The target was a HigA2-like helix-turn-helix domain-containing protein.

Target sequence: MTEIETGSGNVYADLNSADANEMLVKAQLASKICSIIKARHLTQVQAAAVLGLPQPKVSEMMRGKFRGISETKMIDCLARLGRDIQIVIKPAPRSRREGRVEVIIT

Starting antibody Fv, numbered sequentially along each chain: VH: EVQLVQSGAEVKKPGESLKISCKGSGYDFTKYLIGWVRQMPGKGLEWMGIILPVESITRYSPSFQGQVTISADKSITTAYLQWSSLKASDTAMYYCARLDDSGYYKYWGQGTLVTVSS VL: DIVMTQTPLSSPVTLGQPASISCRSSQSLVDDDDKQYLSWLQQRPGQPPRLLIYDGSNRASGVPDRFSGSGAGTDFTLKISRVEAEDVGVYYCMQAFDYRATFGGGTKVEIK

Backbone model:
Amino acid sequence: MTEIETGSGNVYADLNSADANEMLVKAQLASKICSIIKARHLTQVQAAAVLGLPQPKVSEMMRGKFRGISETKMIDCLARLGRDIQIVIKPAPRSRREGRVEVIIT
Amino acid sequence: EVQLVQSGAEVKKPGESLKISCKGSGYDFTKYLIGWVRQMPGKGLEWMGIILPVESITRYSPSFQGQVTISADKSITTAYLQWSSLKASDTAMYYCARLDDSGYYKYWGQGTLVTVSS
Amino acid sequence: DIVMTQTPLSSPVTLGQPASISCRSSQSLVDDDDKQYLSWLQQRPGQPPRLLIYDGSNRASGVPDRFSGSGAGTDFTLKISRVEAEDVGVYYCMQAFDYRATFGGGTKVEIK
């Protein structure tokens, strides 16, 4: 991407910081779901049955189109794929004014 | 060639148990979904549920949840439909069918007629 | 669940004349790549169902070209251009949009 000009005030990350964090979380969850599907060699229809999603939703997610799938549904999908999900709440570092939601894949 | 061969017709009384079978051949049985479809006399087709043997995943229609058990034995490439206690309303033709890779029911068994009467 | 509504319930047809069967779904069956998750099954008397049409318009292997499927979204049509005696039976639409398949109520085609 082009470098940011001083004084323009147009920083893409700043304009979309809340949406960017939500999209990053969904991207990480969807990426893990898709990697497991690929590792198990599941077809689109097989994955739909395993995940409890319509075939088009699986196809969309596999192509990077996951905005229409909730984080709650993605967590459910991971559980159906045999993954434990832990939600860990801890204080934000003093260097940040507010906390962030992060996904840690182990 | 892909074939699904179902067990023979059954005549049963209410309250008896029953397990009917669908043997698949000509493909890797473990990697394809097998569905069960009921057709009551003179009526249309009703989806009962599916099984994916490789993932040990079974899904049921809400109308059939708790009413039947779908299972498979991978070692003999056979899917099953089972009742613990038959009712007269279970009298019907039962088909197994295999989904193709795109999710369509391309391959059908010949059907198993189940008659439940006193 | 996706509800599939077929009309007519019965279609008596003179031998050699066309037949047309309609199917409507309660929601769109098309994805953003224009794939139509709709199939048509034929069930001849005393036989299991047979796949005729998939993806809305594609004929399955061994299906004569007098059978054609059309439509998009929620409205689909199966046409038989010249009905033959062997076409007697019941025709069902079926959605493959969800792994929980649902069927139309069926349309009986018979020779009058």
């Amino acid at each position: 991407m082009t470098e940011i000009e001083t004084g323009s005030g147009n920083v893409y990350a700043d304009l979309n910081s809340a949406d960017a964090n939500e999209m990053l979380v969904k991207a990480q969850l969807a990426s893990k779901i898709c990697s497991i599907i690929k590792a198990r060699h599941l077809t689109q229809v097989q994955a739909a049955a395993v995940l409890g999603l319509p075939q088009p939703k699986v196809s969309e997610m596999m192509r990077g189109k996951f905005r229409g799938i909730s984080e709650t549904k993605m967590i459910d999908c991971l559980a159906r794929l045999g993954r434990d999900i832990q939600i860990v709440i801890k204080p934000a570092p003093r260097s940040r004014r507010e906390g962030r939601v992060e996904v840690i894949i182990t | 060639e892909v074939q699904l061969v179902q067990s023979g017709a059954e005549v049963k009384k209410p309250g008896e148990s029953l397990k009917i079978s669908c043997k698949g051949s000509g493909y890797d049985f473990t990697k394809y979904l097998i569905g069960w479809v009921r057709q009551m006399p003179g009526k249309g087709l009703e989806w009962m549920g599916i099984i994916l043997p490789v993932e040990s995943i079974t899904r049921y229609s809400p109308s059939f949840q708790g009413q039947v058990t779908i299972s498979a034995d991978k070692s003999i490439t056979t899917a099953y439909l089972q009742w613990s206690s038959l009712k007269a309303s279970d009298t019907a033709m039962y088909y197994c069918a295999r989904l193709d890779d795109s999710g369509y029911y391309k391959y059908w068994g010949q059907g198993t007629l189940v008659t439940v009467s006193s | 669940d996706i509800v599939m509504t077929q009309t007519p319930l019965s279609s008596p047809v003179t031998l050699g004349q066309p037949a047309s069967i309609s199917c409507r779904s309660s929601q769109s069956l098309v994805d953003d790549d224009d794939k139509q998750y709709l199939s048509w099954l034929q069930q001849r008397p005393g036989q299991p169902p047979r796949l005729l049409i998939y993806d809305g318009s594609n004929r399955a292997s061994g299906v004569p070209d007098r059978f054609s499927g059309s439509g998009a979204g929620t409205d689909f049509t199966l046409k038989i251009s010249r009905v033959e005696a062997e076409d007697v039976g019941v025709y069902y639409c079926m959605q493959a949009f969800d792994y929980r398949a649902t069927f139309g109520g069926g349309t009986k085609v018979e020779i009058k």

All structures and effects on binding described here were predicted by computation, not measured.

## Mutant 1: heavy-chain D101S

The heavy-chain edit D101S, in CDR-H3, scored far below the starting design, which served as the first reference. Asp101 had only grazed target Thr43 and Val45, yet with serine in its place no reliable complex was predicted. Such light contacts did not explain so large a loss, although the aspartate may have helped to shape its own loop.

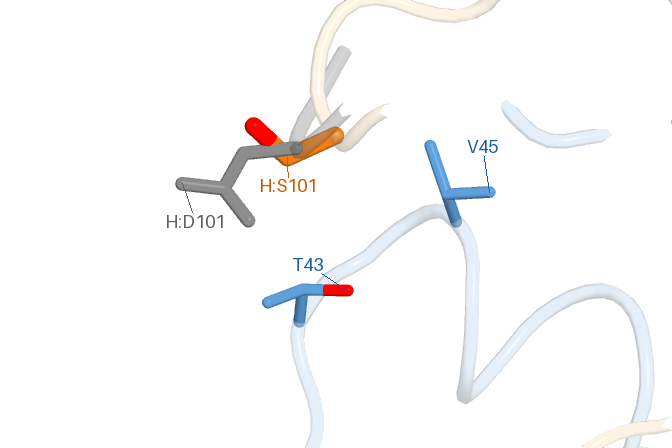
Heavy-chain D101S beside target Thr43 and Val45, with the old side chain in gray, the new one in orange and the target's residues in blue. Here and below, any dashes link polar atoms that lie close in one sampled model; the text follows the consensus of the predictions, so the two can differ.

## Mutant 2: light-chain Y37N

Light-chain Y37N, in CDR-L1, gave a much poorer predicted binder than the reference. The tyrosine had rested against target Gln55 and Pro56, whereas the mutant could not be placed on the target with confidence. Asparagine is shorter and more polar, and probably offered too little nonpolar surface to cover the proline ring.

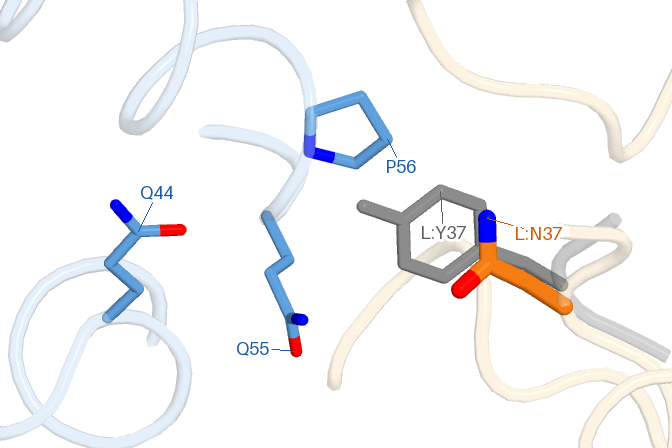
Light-chain Y37N with target Gln44, Gln55 and Pro56.

## Mutant 3: heavy-chain I57W / light-chain D32W

Combining heavy-chain I57W in CDR-H2 with light-chain D32W in CDR-L1 produced a mutant that scored far below the reference. Ile57 had lightly touched target Ala49 and Val50, while Asp32 had formed salt bridges with target Arg63 and Lys65, close to the like charge of Glu60. No convincing binding mode remained. Either bulky indole might have crowded the interface, but their effects could not be separated.

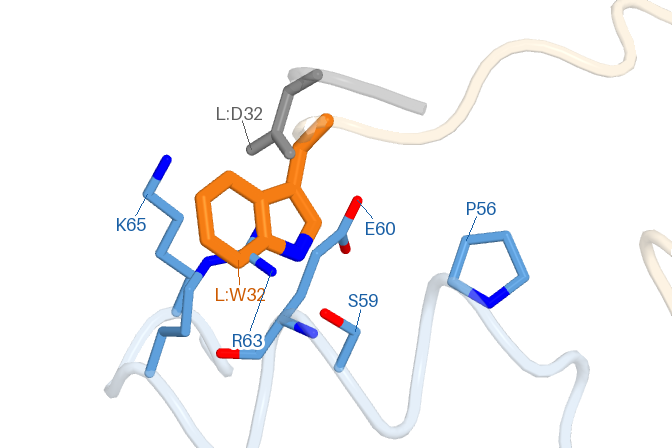
Light-chain D32W, laid onto the reference's pose, near target Glu60, Arg63 and Lys65.

## Mutant 4: light-chain F97Y

With light-chain F97Y, in CDR-L3, the design scored above the reference and took its place. Like the phenylalanine before it, Tyr97 lay against target Pro54 and Pro56 and shared a backbone-to-backbone hydrogen bond with Gln55. Aromatic rings generally pack well on prolines, and this edit preserved that pairing. The unchanged contacts did not reveal why the added hydroxyl helped.

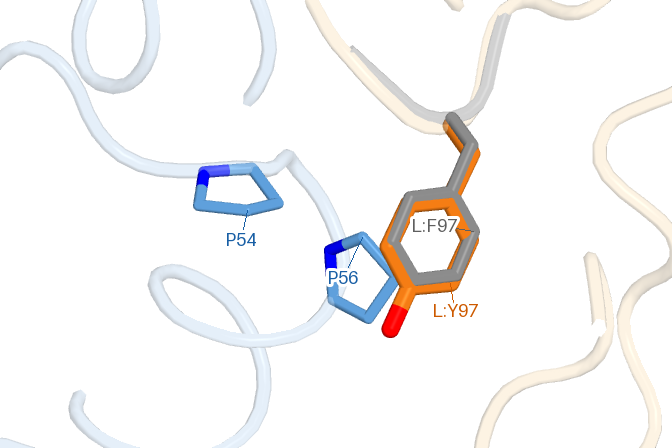
Light-chain F97Y with target Pro54 and Pro56.

## Mutant 5: heavy-chain D101Y

The heavy-chain D101Y mutant was a far poorer predicted binder than the new reference. Asp101 had packed against target Thr43 in that reference, but tyrosine left the complex without a dependable prediction. Since a small side chain and a large one had now both fared badly, the missing carboxylate seemed a likelier cause than size alone.

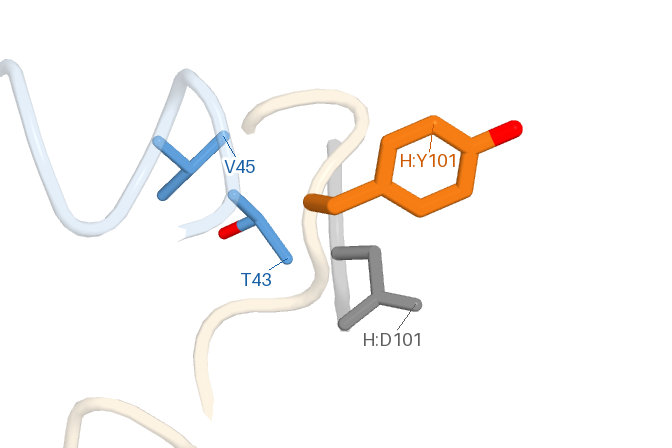
Heavy-chain D101Y beside target Thr43 and Val45.

## Mutant 6: light-chain Y99M

Light-chain Y99M, in CDR-L3, scored below the reference. Tyr99 had covered target Ala48, Ala49 and Gly52, whereas methionine reached only the alanines. Hydrogen bonds also disappeared elsewhere, from light-chain Tyr37 to target Gln44 and from the light-chain Ala96 backbone to target Gln55. A broad ring probably suited this patch of small residues better than a flexible chain, and may have steadied the neighboring contacts.

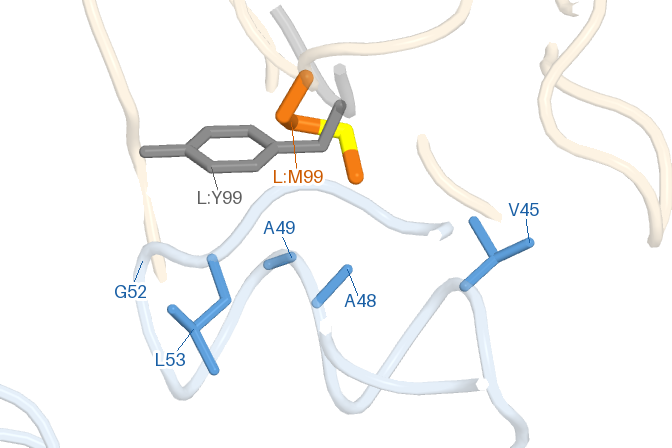
Light-chain Y99M with target residues including Ala48, Ala49 and Gly52.

## Mutant 7: light-chain N58T/Y97F

The light-chain pair N58T/Y97F made a poorer predicted binder than the reference. Position 58, in CDR-L2, had no persistent target contact as either asparagine or threonine. Phe97 kept the packing on target Pro54 and Pro56 and the backbone bond to Gln55, although heavy-chain Leu33 lost contact with target Gln46. The decline agreed with the earlier preference for Tyr97, but N58T could also have contributed.

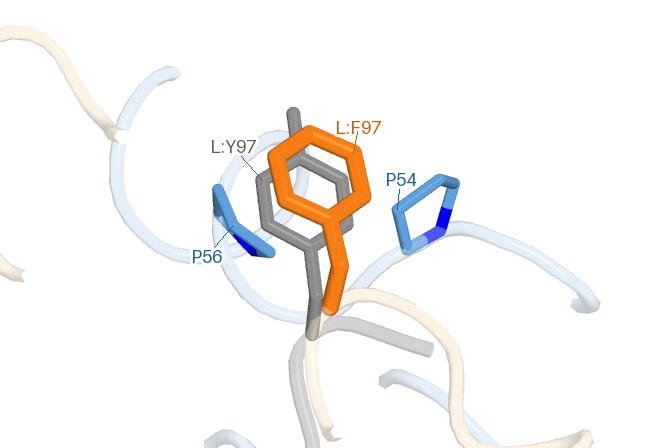
Light-chain Y97F beside target Pro54 and Pro56.

## Mutant 8: heavy-chain E55W/G103W / light-chain Y99L

A mutant carrying heavy-chain E55W/G103W and light-chain Y99L scored far below the reference. Glu55, in CDR-H2, had formed a salt bridge with target Arg40 and packed against Leu42 and Val50. Gly103, in CDR-H3, had just reached target Val45 and Gln55, and Tyr99 had covered the target's alanine patch. After the edits, no trustworthy arrangement of the complex emerged. The lost charge, the added bulk and the missing ring at position 99 were all plausible causes.

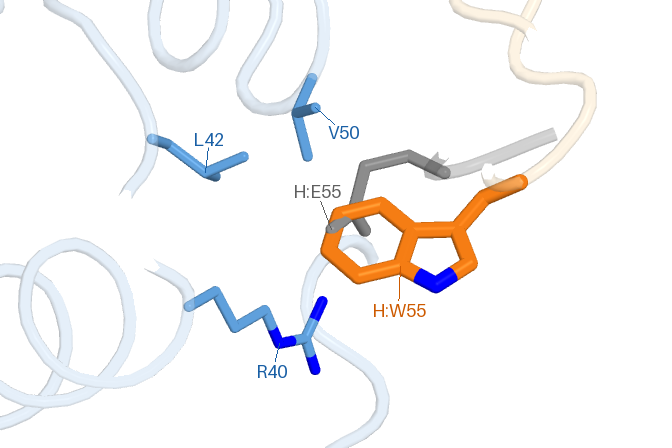
Heavy-chain E55W, laid onto the reference's pose, with target Arg40, Leu42 and Val50.

## Mutant 9: heavy-chain V54K/I57V / light-chain D32S

Heavy-chain V54K/I57V, both in CDR-H2, together with light-chain D32S gave a better predicted binder, and all three edits were carried forward. Val54 had made no steady contact, whereas Lys54 brushed target Arg40. Val57 settled against target Val50, which the larger isoleucine had scarcely touched.

Ser32 exchanged the aspartate's salt bridges to target Arg63 and Lys65 for a hydrogen bond to Arg63, and removed the negative charge beside target Glu60. A neutral polar group may have suited this surface of mixed charge, though the gain could not be assigned to any single edit.

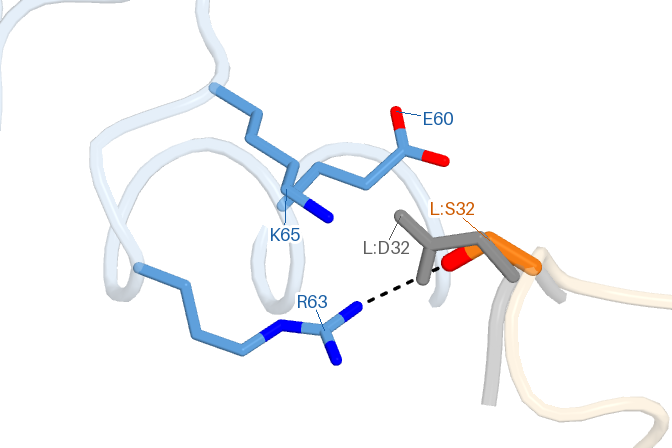
Light-chain D32S with target Glu60, Arg63 and Lys65.

## Mutant 10: heavy-chain E55Y

Heavy-chain E55Y scored below the updated reference. Tyrosine packed against target Arg40 and Leu42, but gave up the glutamate's salt bridge to Arg40 and its contact with Val50. Laying a ring against the arginine apparently did not make up for the loss of a complementary charge.

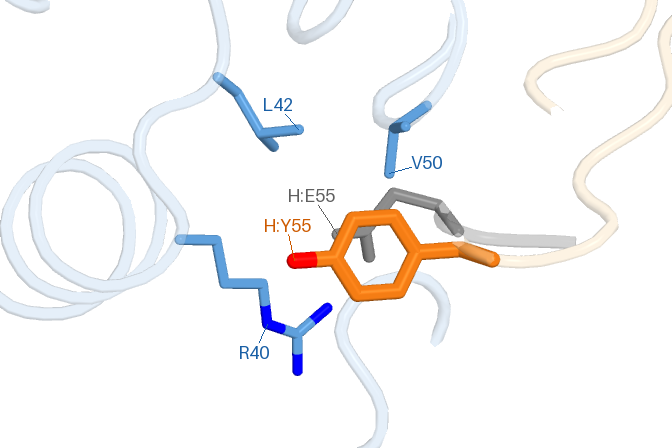
Heavy-chain E55Y near target Arg40, Leu42 and Val50.

## Mutant 11: light-chain Y37M

The light-chain Y37M mutant scored about level with the reference and was not adopted. Methionine retained the packing on target Pro56, but not the tyrosine's hydrogen bond to Gln44 or its contact with Gln55. The backbones of heavy-chain Ser102 and light-chain Ala96 also lost their bonds to target Gln55, and heavy-chain Leu33 parted from target Ala49. Why these losses cost so little was unclear. Set beside Y37N, the result suggested that nonpolar coverage of Pro56 mattered more here than the hydroxyl.

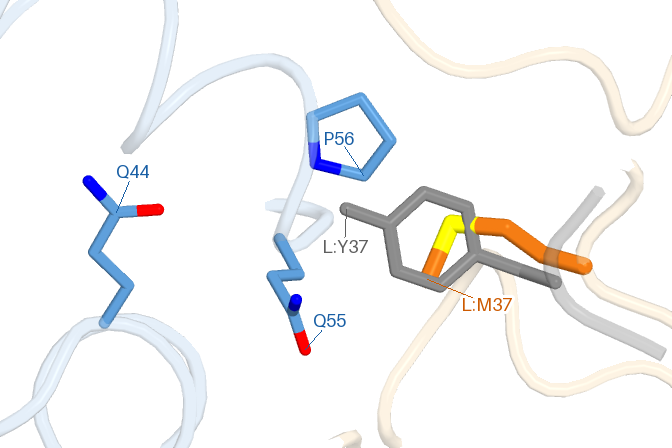
Light-chain Y37M with target Gln44, Gln55 and Pro56.

## Mutant 12: heavy-chain K31S / light-chain S32Q

Paired with light-chain S32Q, heavy-chain K31S in CDR-H1 scored above the reference, and this mutant became the new one. Ser31 bonded to target Gln46 through its backbone, as the lysine had. Gln32 replaced the serine's hydrogen bond to target Arg63 with packing on that residue and a hydrogen bond to Lys65. Elsewhere, heavy-chain Lys54 gained a hydrogen bond to target Gln46. Glutamine's longer, uncharged side chain may have helped, but neither edit was tested alone.

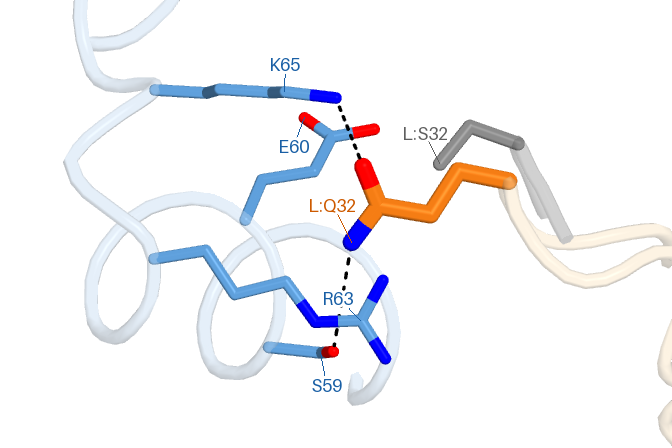
Light-chain S32Q among target Ser59, Glu60, Arg63 and Lys65.

## Mutant 13: heavy-chain D101T

Heavy-chain D101T yielded a poorer predicted binder than the reference. Threonine skimmed target Thr43 and Val45 much as aspartate had, while light-chain Gln32 lost its hydrogen bond to target Lys65. The drop was smaller than with serine or tyrosine, although the reference had changed in between. Every replacement tried had removed the charge and done worse, which hinted at an indirect role for Asp101.

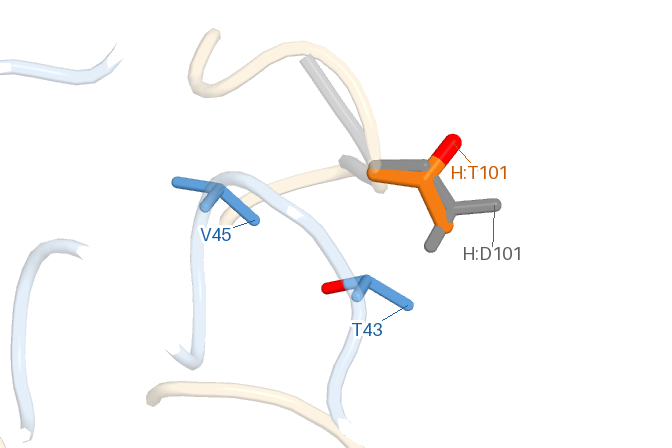
Heavy-chain D101T beside target Thr43 and Val45.

## Mutant 14: heavy-chain G103L / light-chain Y37L

With heavy-chain G103L and light-chain Y37L, the design scored below the reference. Leu103 packed against target Val45 and Gln55, which glycine had hardly reached. Leu37 stayed on target Pro56 but lost the tyrosine's contacts with Gln44 and Gln55.

The changes spread across the interface. Heavy-chain Glu55 gained packing on target Val50, and light-chain Asp98 on target Pro54. However, heavy-chain Leu33 left target Val45, and heavy-chain Lys54 and Ser102 lost their hydrogen bonds to target Gln46 and Gln55, respectively. The new packing may have displaced more useful contacts, though neither leucine could be singled out.

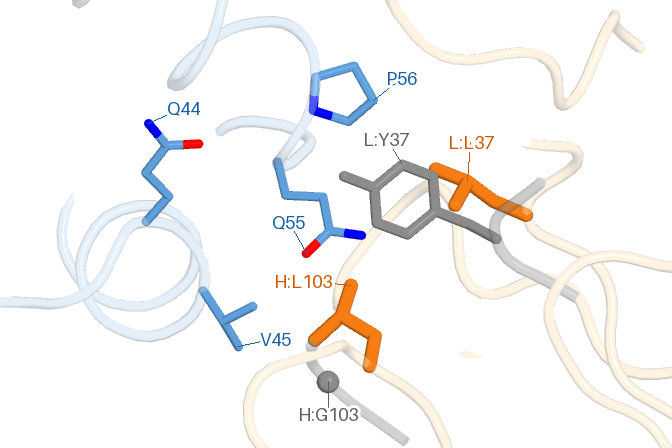
Light-chain Y37L and heavy-chain G103L with target Gln44, Val45, Gln55 and Pro56.

## Mutant 15: heavy-chain E55S

The heavy-chain E55S mutant was a poorer predicted binder than the reference. Glutamate had paired with target Arg40 and rested on Leu42, whereas the short serine made no lasting target contact. Heavy-chain Lys54 acquired a hydrogen bond to the backbone of target Arg40, evidently without compensating. As with E55Y, the lost salt bridge was the simplest explanation.

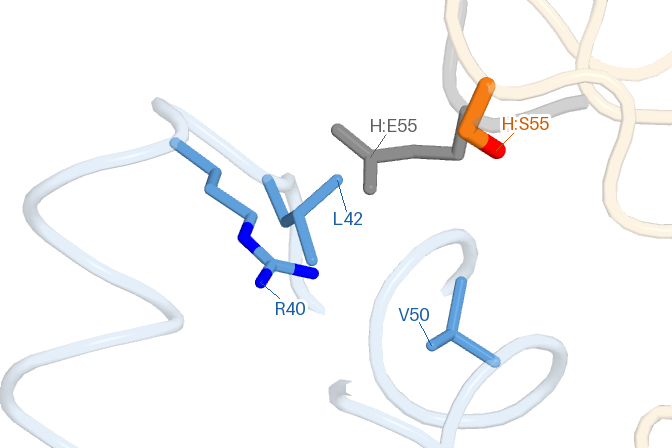
Heavy-chain E55S near target Arg40, Leu42 and Val50.

## The resulting design

Mutant 12 was the best design overall and a far better predicted binder than the start, although its interface was modelled with only moderate confidence. It carried heavy-chain K31S/V54K/I57V and light-chain D32Q/F97Y.

Final sequence: VH: EVQLVQSGAEVKKPGESLKISCKGSGYDFTSYLIGWVRQMPGKGLEWMGIILPKESVTRYSPSFQGQVTISADKSITTAYLQWSSLKASDTAMYYCARLDDSGYYKYWGQGTLVTVSS VL: DIVMTQTPLSSPVTLGQPASISCRSSQSLVDQDDKQYLSWLQQRPGQPPRLLIYDGSNRASGVPDRFSGSGAGTDFTLKISRVEAEDVGVYYCMQAYDYRATFGGGTKVEIK

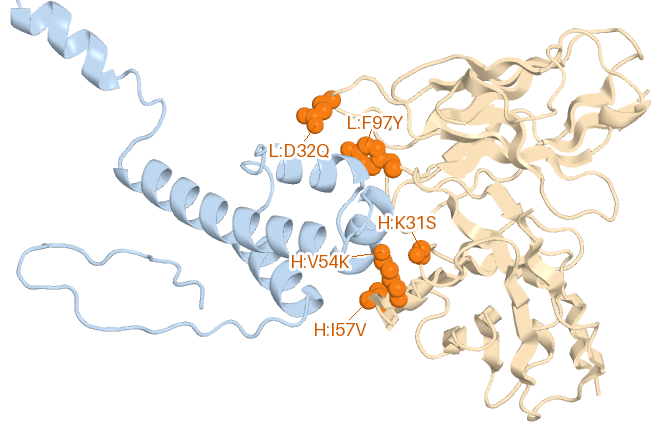
The final complex, with the target in pale blue, the binder in pale orange and the side chains that differ from the start as orange spheres.

In the light chain, the predictions favored broad rings over the target's prolines and small residues: Tyr97 on target Pro54 and Pro56, and Tyr99 on target Ala48, Ala49 and Gly52. Light-chain position 37 accepted tyrosine or methionine against Pro56, while binder backbone groups held target Gln55. Beside target Glu60, Arg63 and Lys65, the highest-ranked designs had a neutral polar residue at light-chain position 32, with light-chain Asp33 supplying a salt bridge.

In the heavy chain, they favored an acidic Glu55 opposite target Arg40, and Asp101 despite its sparse contacts. Leu33, Leu52 and Val57 provided aliphatic packing along the target helix from Val45 to Val50, and Lys54 bonded to target Gln46 and the His41 backbone. Of the retained edits, only light-chain F97Y had been tested alone. The changes to avoid were replacing heavy-chain Glu55 or Asp101 with neutral residues, removing the ring of light-chain Tyr99, placing asparagine at light-chain position 37 and, on the evidence of combined edits only, introducing tryptophans at the interface.